# Design review: an antibody Fv against a Nocardia helix-turn-helix protein

Target sequence: MTDDEPTTPATAVHHDQRRDVLTPARLVDKHGEYGQYGFTLGTLAYWRHIGYGPASFTLGRRVFYRRTDVEKWITEQEERTRRGGTAAA

Starting Fv: VH: EVQLVQSGAEVKKPGESLKISCKGSGYDFTDNPIGWVRQMPGKGLEWMGIISPGDSLTRYSPSFQGQVTISADKSITTAYLQWSSLKASDTAMYYCARTVFTESGVTIILWGQGTLVTVSS VL: DIVMTQTPLSSPVTLGQPASISCRSSQSLVNKQGVNQLSWLQQRPGQPPRLLIYEASNRASGVPDRFSGSGAGTDFTLKISRVEAEDVGVYYCMQTVQTPYTFGGGTKVEIK

Modelled complex:
């Protein structure tokens, strides 16, 4: 049964999501999964420096994000700034 | 060519408002925050604060919080520094500063030519 | 706030001779990536500041190799190996490890 089910094209990840680690380059890739948000390397670095934006961590000199932290932050921004979109009363 | 061009010198009286400008060109204005730095006559440099033009997110030095407003209009690649009520102690040269944030750190790489503000009765 | 202390306040120098400027910070300027967040700026008379050295020891584009930076942590030095007439001005160290960013008090280099 599971062998016959089609996989969705965007879900080729078969590893634990908590171990999915993103680089700043991947977040800013205009053709990548976060391209619609228009992040830039400079903006992400500024945000990290002032304590704003998705949670991040470092390994040596390199910066990384956990996918779950990026998604959480995006969701929090959407909820905090939402206008409209409620059903008409 | 990458440039920061500031508005011209100002002579004002105490209590007047003022908004000075810094126009960036030749680079992606939204990718590098613009800082503001004060230099009082004969004195050193003081960092006032910074704005990321893409989201207008600002950070002020505590010494300047509530004393000035830093803003930007990304559609015309311009950052602003403004006072609602000038004091004589605001007499100084004001520089805008292109600030690069990378994974390795933070560096001011380019300075505007400066705007001299003179406040006297 | 991180206090930045420069010495000397004034450095009169004979043309062609070396100059050395010290900058000390009240706390470490090493960021989370292990990089010293210390810049050296030059301000010639009547001009805006200009970046000379970033990350303690890297020369900015177009800066002559007679300028060199060294040091780490809390103790930093700018050296000019052979002072030229165009080097007259005030030199500042600046930390960018945390806001508010702060500068040293400046060192005036002049020809005697």
């Amino acid at each position: 049964m599971t062998d016959d089910e089609p996989t969705t094209p965007a879900t080729a990840v078969h590893h634990d999501q908590r171990r999915d680690v993103l680089t700043p380059a991947r977040l800013v890739d205009k053709h990548g999964e976060y391209g619609q948000y228009g992040f830039t390397l400079g903006t992400l670095a500024y945000w990290r420096h002032i304590g704003y934006g998705p949670a991040s961590f470092t390994l040596g000199r390199r910066v990384f994000y956990r996918r779950t932290d990026v998604e959480k932050w995006i969701t929090e921004q959407e909820e905090r700034t939402r206008r409209g979109g409620t059903a008409a009363a | 060519e990458v440039q920061l061009v500031q508005s011209g010198a100002e002579v004002k009286k105490p209590g007047e408002s003022l908004k000075i400008s810094c126009k960036g060109s030749g680079y992606d204005f939204t990718d590098n925050p613009i800082g503001w730095v004060r230099q009082m006559p004969g004195k050193g440099l003081e960092w006032m604060g910074i704005i990321s033009p893409g989201d207008s997110l600002t950070r002020y030095s505590p010494s300047f919080q509530g004393q000035v407003t830093i803003s930007a209009d990304k559609s015309i690649t311009t950052a602003y520094l403004q006072w609602s009520s000038l004091k004589a102690s605001d007499t100084a040269m004001y520089y805008c500063a292109r600030t690069v944030f990378t994974e390795s750190g933070v560096t001011i790489i380019l300075w505007g030519q400066g705007t001299l503000v003179t406040v006297s009765s | 706030d991180i206090v930045m202390t420069q010495t000397p306040l004034s450095s009169p120098v004979t043309l062609g001779q070396p100059a050395s400027i010290s900058c000390r910070s009240s706390q470490s300027l090493v960021n989370k990536q292990g990089v010293n967040q210390l810049s050296w700026l030059q301000q010639r008379p009547g001009q805006p500041p200009r970046l000379l050295i970033y990350e303690a020891s890297n020369r900015a584009s177009g800066v002559p190799d007679r300028f060199s930076g060294s040091g780490a942590g809390t103790d930093f030095t700018l050296k000019i190996s052979r002072v030229e007439a165009e080097d007259v001005g005030v030199y500042y160290c600046m930390q960018t490890v945390q806001t508010p960013y702060t500068f040293g008090g400046g060192t005036k280099v002049e020809i005697k």

The site on this helix-turn-helix protein was mostly helical, comprising P24, L41 to T43 and A45 to I50. It also took in loop residues T40, Y52, G60 and R61, and strand residues T58 and V63. Binder residues are marked heavy or light throughout, and unmarked residues are the target's. Numbering is sequential along each chain and follows no antibody scheme.

None of these antibodies was made or assayed, so all structures and binding effects are predictions. Each trial modified the best design so far, called the current lead, and was compared with it.

## Heavy CDR-H1 and CDR-H2, from G38 to I50

Trial 1 changed S to D at heavy position 52 and ranked worse than the starting Fv. The serine, in CDR-H2, had rested against Y46, whereas the aspartate could not be placed reliably. The cost of burying a charge beside an aromatic ring is one possible explanation.

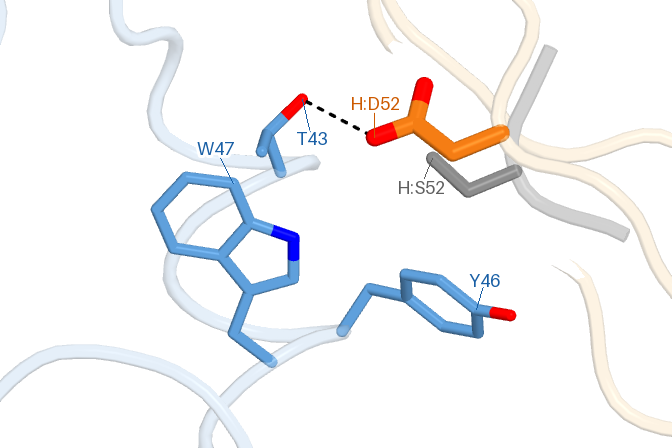
S to D at heavy position 52, with the old side chain gray, the new one orange, and target T43, Y46 and W47 blue. The close-ups each come from a single predicted structure, whose polar contacts are dashed; some don't hold up in repeat predictions, and the text doesn't count them.

Trial 2, G to R at heavy position 54, was predicted to strengthen binding and became the current lead. Glycine had made no consistent contact, but arginine hydrogen-bonded to the G38 backbone and lay against T43. This new reach apparently outweighed the loss of heavy D31's hydrogen bonds to T40 and the G42 backbone, and of heavy E103's contact with V63.

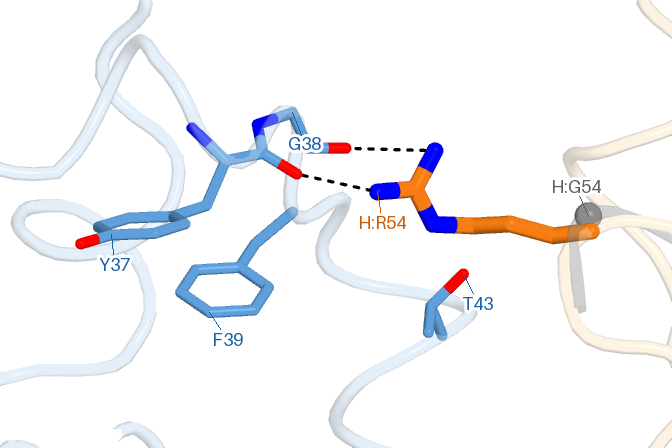
G to R at heavy position 54, with target Y37, G38, F39 and T43.

Trial 3 combined R to L at heavy position 54 with R to Y at heavy position 59, and ranked far worse. Leucine still touched G38 and T43, but its side chain could not donate a hydrogen bond. Tyrosine only grazed Y46, where heavy R59 had packed against I50 and bonded to its backbone. Heavy T30 and heavy D31 gained hydrogen bonds to T43 and T40 respectively, evidently too little to compensate.

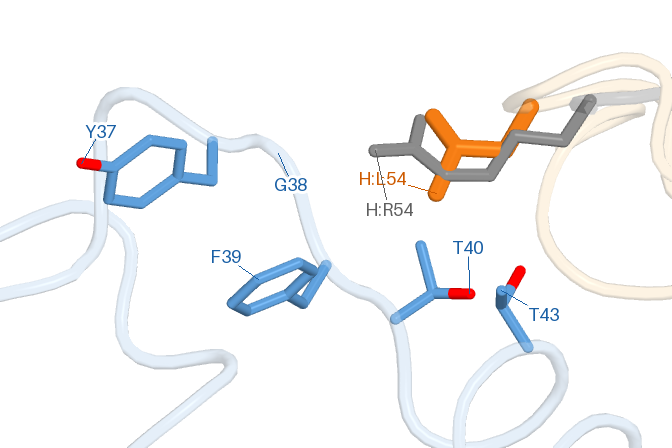
R to L at heavy position 54, with target Y37 to T40 and T43.

In trial 4, P to A at heavy position 33 underperformed in silico. Both side chains met Y46 from CDR-H1, so the contacts did not explain the decline. Proline's rigid ring may have helped shape the loop.

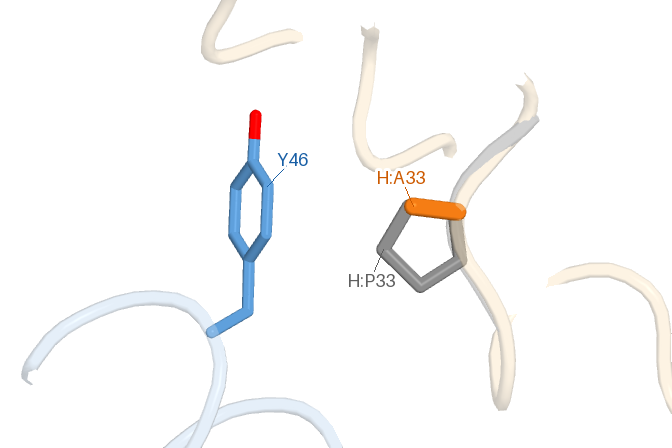
P to A at heavy position 33, beside target Y46.

Trial 5 made the change of R to Y at heavy position 59 alone; it ranked about the same and was not kept. Tyrosine preserved the packing against I50 but lost the backbone hydrogen bond, while the heavy S52 backbone gained one to Y46. This tolerance suggested that trial 3 had suffered from heavy L54, alone or in combination with the tyrosine.

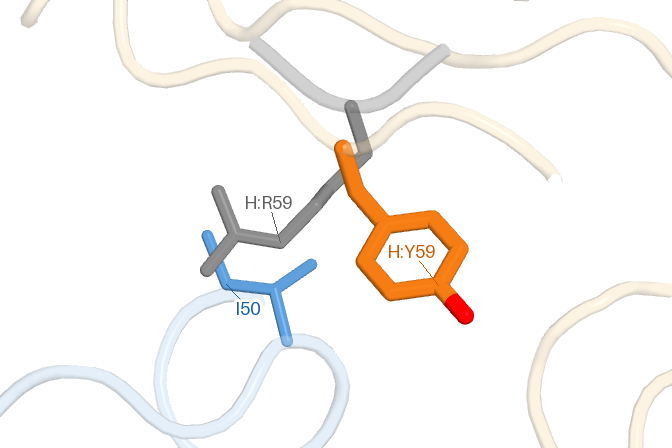
R to Y at heavy position 59, beside target I50.

Trial 6 paired D to F at heavy position 31 with R to K at heavy position 54, and the modelled interaction got weaker. Phenylalanine settled against T40, which aspartate had only brushed. Lysine kept the positive charge but lost the G38 hydrogen bond and most contact with T43. Charge alone seemed insufficient there, although the phenylalanine could also have been responsible.

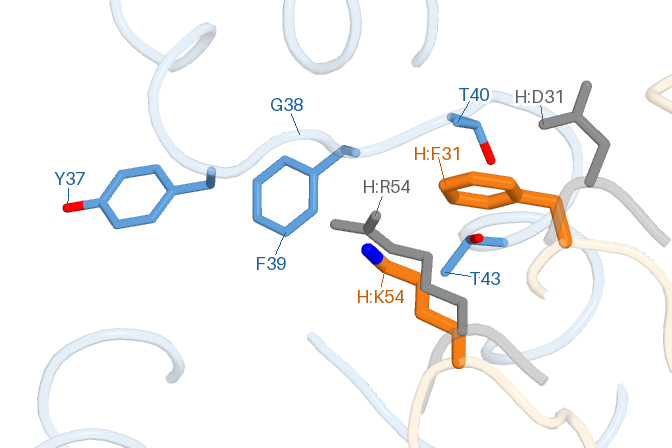
R to K at heavy position 54 and D to F at heavy position 31, with target Y37 to T40 and T43.

Trial 7, P to I at heavy position 33 with T to D at light position 99, was predicted to weaken binding greatly. Isoleucine touched Y46 as proline had, and the CDR-L3 aspartate, like threonine, scarcely reached H49. Heavy D31 regained its bond to T40 and heavy L57 left W47. These modest shifts did not account for so large a drop, though it was consistent with a preference for the proline.

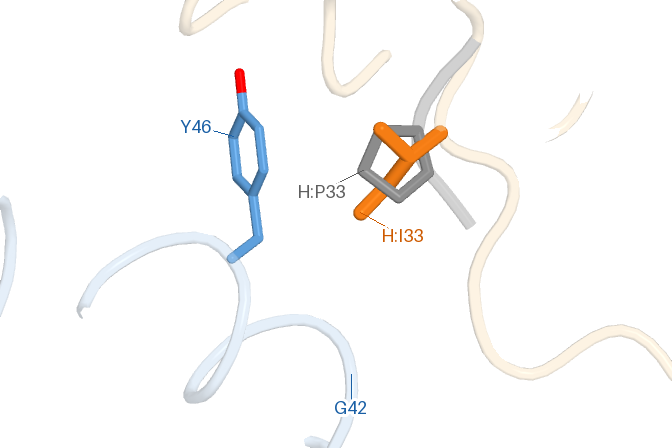
P to I at heavy position 33, with target G42 and Y46.

In trial 8, R to N at heavy position 54 left the modelled interaction essentially unchanged, and arginine stayed in the current lead. Asparagine hydrogen-bonded to both the G38 backbone and T43. Heavy D31 recovered its original bonds, and heavy L57 shifted its packing from W47 to Y46. Since a neutral amide matched arginine, the useful feature was probably the bond to G38, which glycine, leucine and lysine all lacked.

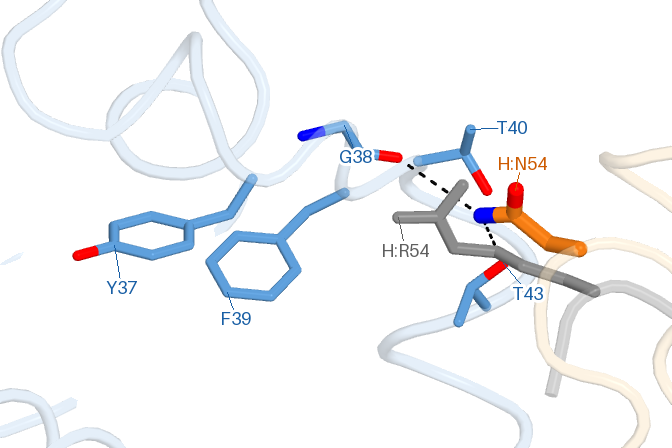
R to N at heavy position 54, with target Y37 to T40 and T43.

## Light and heavy contacts around Y46 to H49

Trial 9 changed K to R at light position 32 and Y to R at light position 101, and underperformed badly in silico. The CDR-L1 lysine had only skimmed G60 and R61, whereas the CDR-L3 tyrosine had packed against H49 and hydrogen-bonded to it. Neither arginine had a dependable modelled position, leaving the cause uncertain.

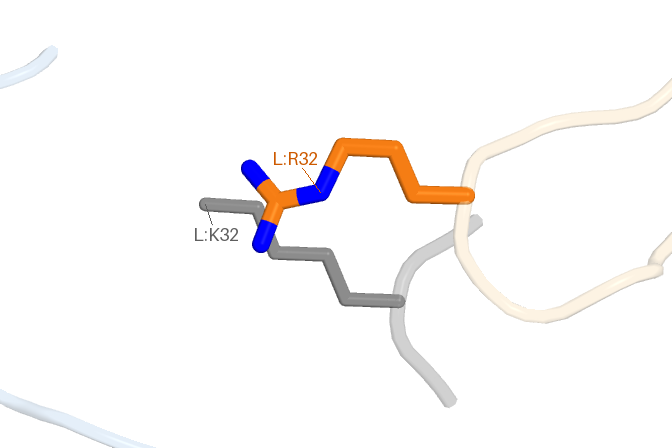
K to R at light position 32, with no target residue near enough to be drawn.

With D to R at heavy position 55 and E to S at heavy position 103, trial 10 ranked far worse. In the current lead, the aspartate lay against W47 and hydrogen-bonded to it, and the CDR-H3 glutamate formed a salt bridge with R48. Neither replacement could be located with confidence. Losing either acid could have mattered.

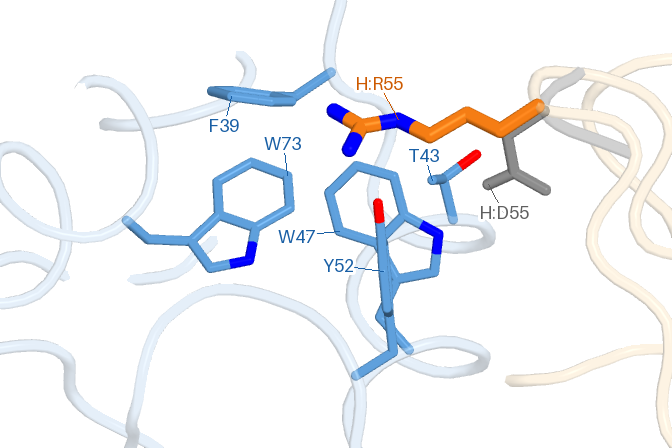
D to R at heavy position 55, overlaid on the earlier design's pose, with target F39, T43, W47, Y52 and W73.

Trial 11 joined S to K at heavy position 52 with F to M at heavy position 101, and the modelled interaction became much weaker. Lysine stayed against Y46 and added a bond to the G42 backbone, while heavy L57 moved from W47 to Y46. In CDR-H3, phenylalanine had covered A45, Y46 and H49; methionine kept only the latter two. A partly buried charge or the missing ring may have cost more than the new bond returned.

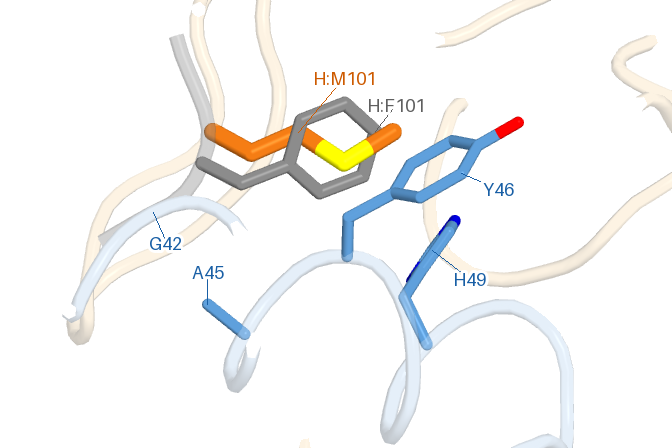
F to M at heavy position 101, with target G42, A45, Y46 and H49.

Trial 12, the single change of D to Y at heavy position 55, was predicted to weaken binding sharply. Aspartate's hydrogen bond and packing with W47 gave way to a tyrosine of uncertain placement. A compact acceptor for the indole NH probably suited this spot better than a bulky ring.

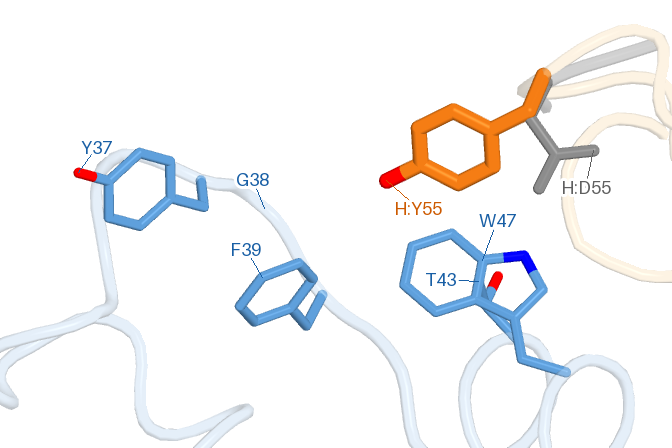
D to Y at heavy position 55, with target Y37 to F39, T43 and W47.

Trial 13 combined S to L at heavy position 52 with V to N at heavy position 106 and outperformed the current lead in silico, so both changes were carried forward. Leucine spanned T43 and Y46, where serine had met only Y46. Asparagine largely gave up valine's contact with H49. Heavy D31 gained a bond to T43, and heavy L57 lost contact with W47. Broader nonpolar packing by the new leucine was a plausible cause, but neither change was tried alone.

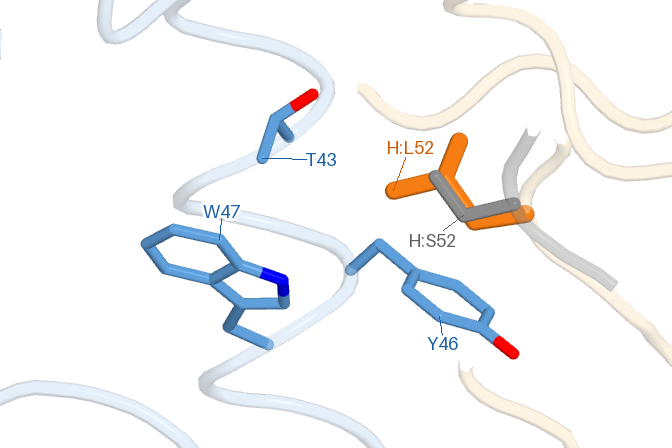
S to L at heavy position 52, with target T43, Y46 and W47.

## The flanks of the helix: W47 and Y52, H49 and R61

Trial 14, L to K at heavy position 57 with Y to N at light position 101, ranked about level with the current lead and was not adopted. Lysine retained leucine's backbone bond to Y46 and its contact with Y52, but not with I50. Asparagine lost tyrosine's bond to H49 and hardly touched it, and heavy D31 lost its bond to T43. Gains elsewhere may have compensated: the heavy L52 backbone bonded to Y46, light Q33 bonded to the R61 backbone, and light T99 closed against H49.

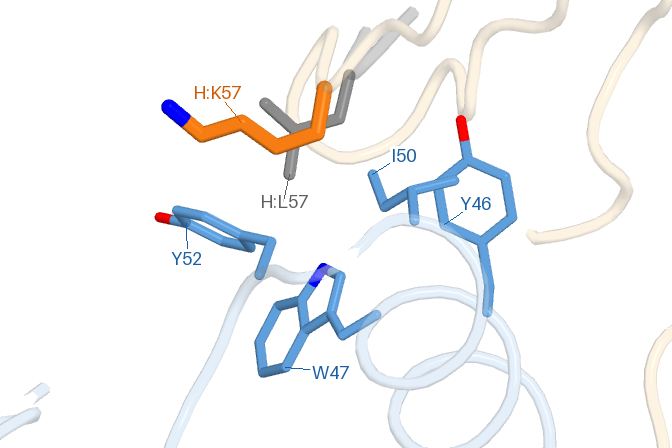
L to K at heavy position 57, with target Y46, W47, I50 and Y52.

Trial 15 changed D to S at heavy position 31 and D to Q at heavy position 55, and ranked worse. Serine made no lasting contact in place of the bond to T43, and heavy L52 also left T43. Glutamine kept the W47 hydrogen bond and added packing there, while heavy L57 gained packing with Y46 and light Q33 bonded to the R61 backbone. The decline may have reflected the uncovered T43 or the loss of either negative charge.

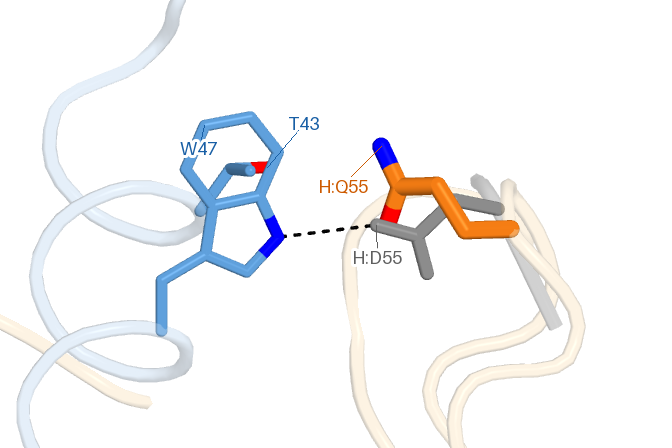
D to Q at heavy position 55, with target T43 and W47.

In trial 16, F to I at heavy position 101 and Y to L at light position 101 made the modelled interaction far weaker. Isoleucine still reached A45, Y46 and H49, but leucine lost tyrosine's hold on H49. Heavy D31 parted from T43 and heavy E103 from P24, although heavy L52 gained a backbone bond to Y46 and light T99 met H49. Because trial 14 had tolerated losing the tyrosine, the heavy-chain ring, or the removal of both rings together, was the likelier cause.

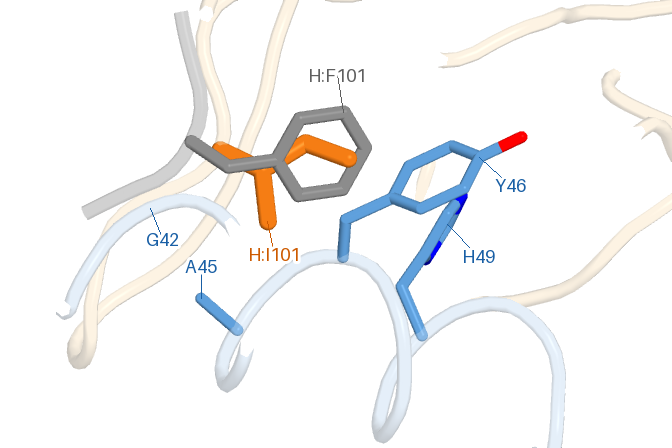
F to I at heavy position 101, with target G42, A45, Y46 and H49.

Trial 17, S to R at heavy position 104 with T to L at light position 99, was predicted to strengthen binding, and both changes were kept. Neither serine nor arginine engaged the target consistently. Leucine packed against H49, which threonine had barely reached, and light Q33 gained a bond to the R61 backbone. Better coverage of H49 was the most direct explanation, though an indirect effect of the arginine could not be excluded.

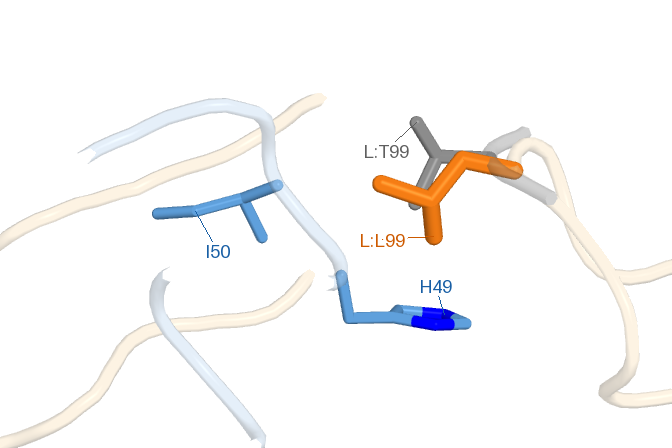
T to L at light position 99, with target H49 and I50.

## The whole interface

The design from trial 17 was the best overall and ranked far better than the start, with a confidently predicted interface. It carried heavy L52, heavy R54, heavy R104, heavy N106 and light L99.

Final Fv: VH: EVQLVQSGAEVKKPGESLKISCKGSGYDFTDNPIGWVRQMPGKGLEWMGIILPRDSLTRYSPSFQGQVTISADKSITTAYLQWSSLKASDTAMYYCARTVFTERGNTIILWGQGTLVTVSS VL: DIVMTQTPLSSPVTLGQPASISCRSSQSLVNKQGVNQLSWLQQRPGQPPRLLIYEASNRASGVPDRFSGSGAGTDFTLKISRVEAEDVGVYYCMQTVQLPYTFGGGTKVEIK

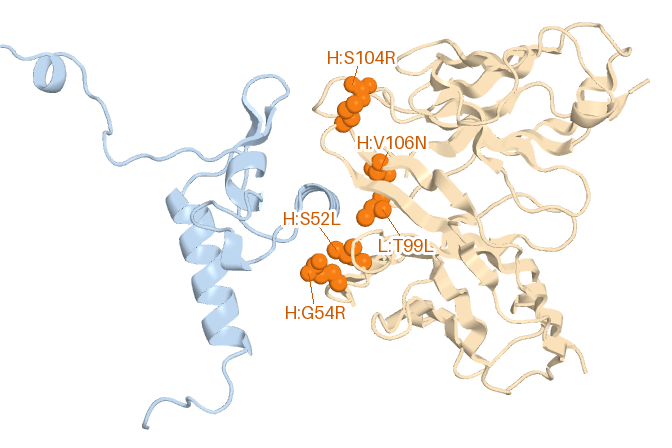
The final complex, with the target pale blue, the binder pale orange and side chains that differ from the start as orange spheres.

The predictions favored nonpolar cover over the helix face bearing Y46 and H49. That meant an aromatic ring at heavy 101, proline at heavy 33, and leucines at heavy 52 and light 99, although only the proline was examined in isolation. Heavy I50 also supported Y46 and was never varied.

Around that core, they favored well-placed polar groups: a donor to the G38 backbone at heavy 54, either arginine or asparagine, and aspartate at heavy 55 for W47. Heavy D31 at T43 and heavy E103 at R48 appeared worth retaining, on the evidence of paired changes only. Heavy 59 tolerated tyrosine, and heavy K57 with light N101 was tolerated as a pair.

The predictions argued against aspartate at heavy 52, alanine at heavy 33 and bulky residues at heavy 55. Paired changes also cast doubt on lysine at heavy 52, isoleucine at heavy 33, leucine or lysine at heavy 54, nonaromatic residues at heavy 101, and arginine or leucine at light 101.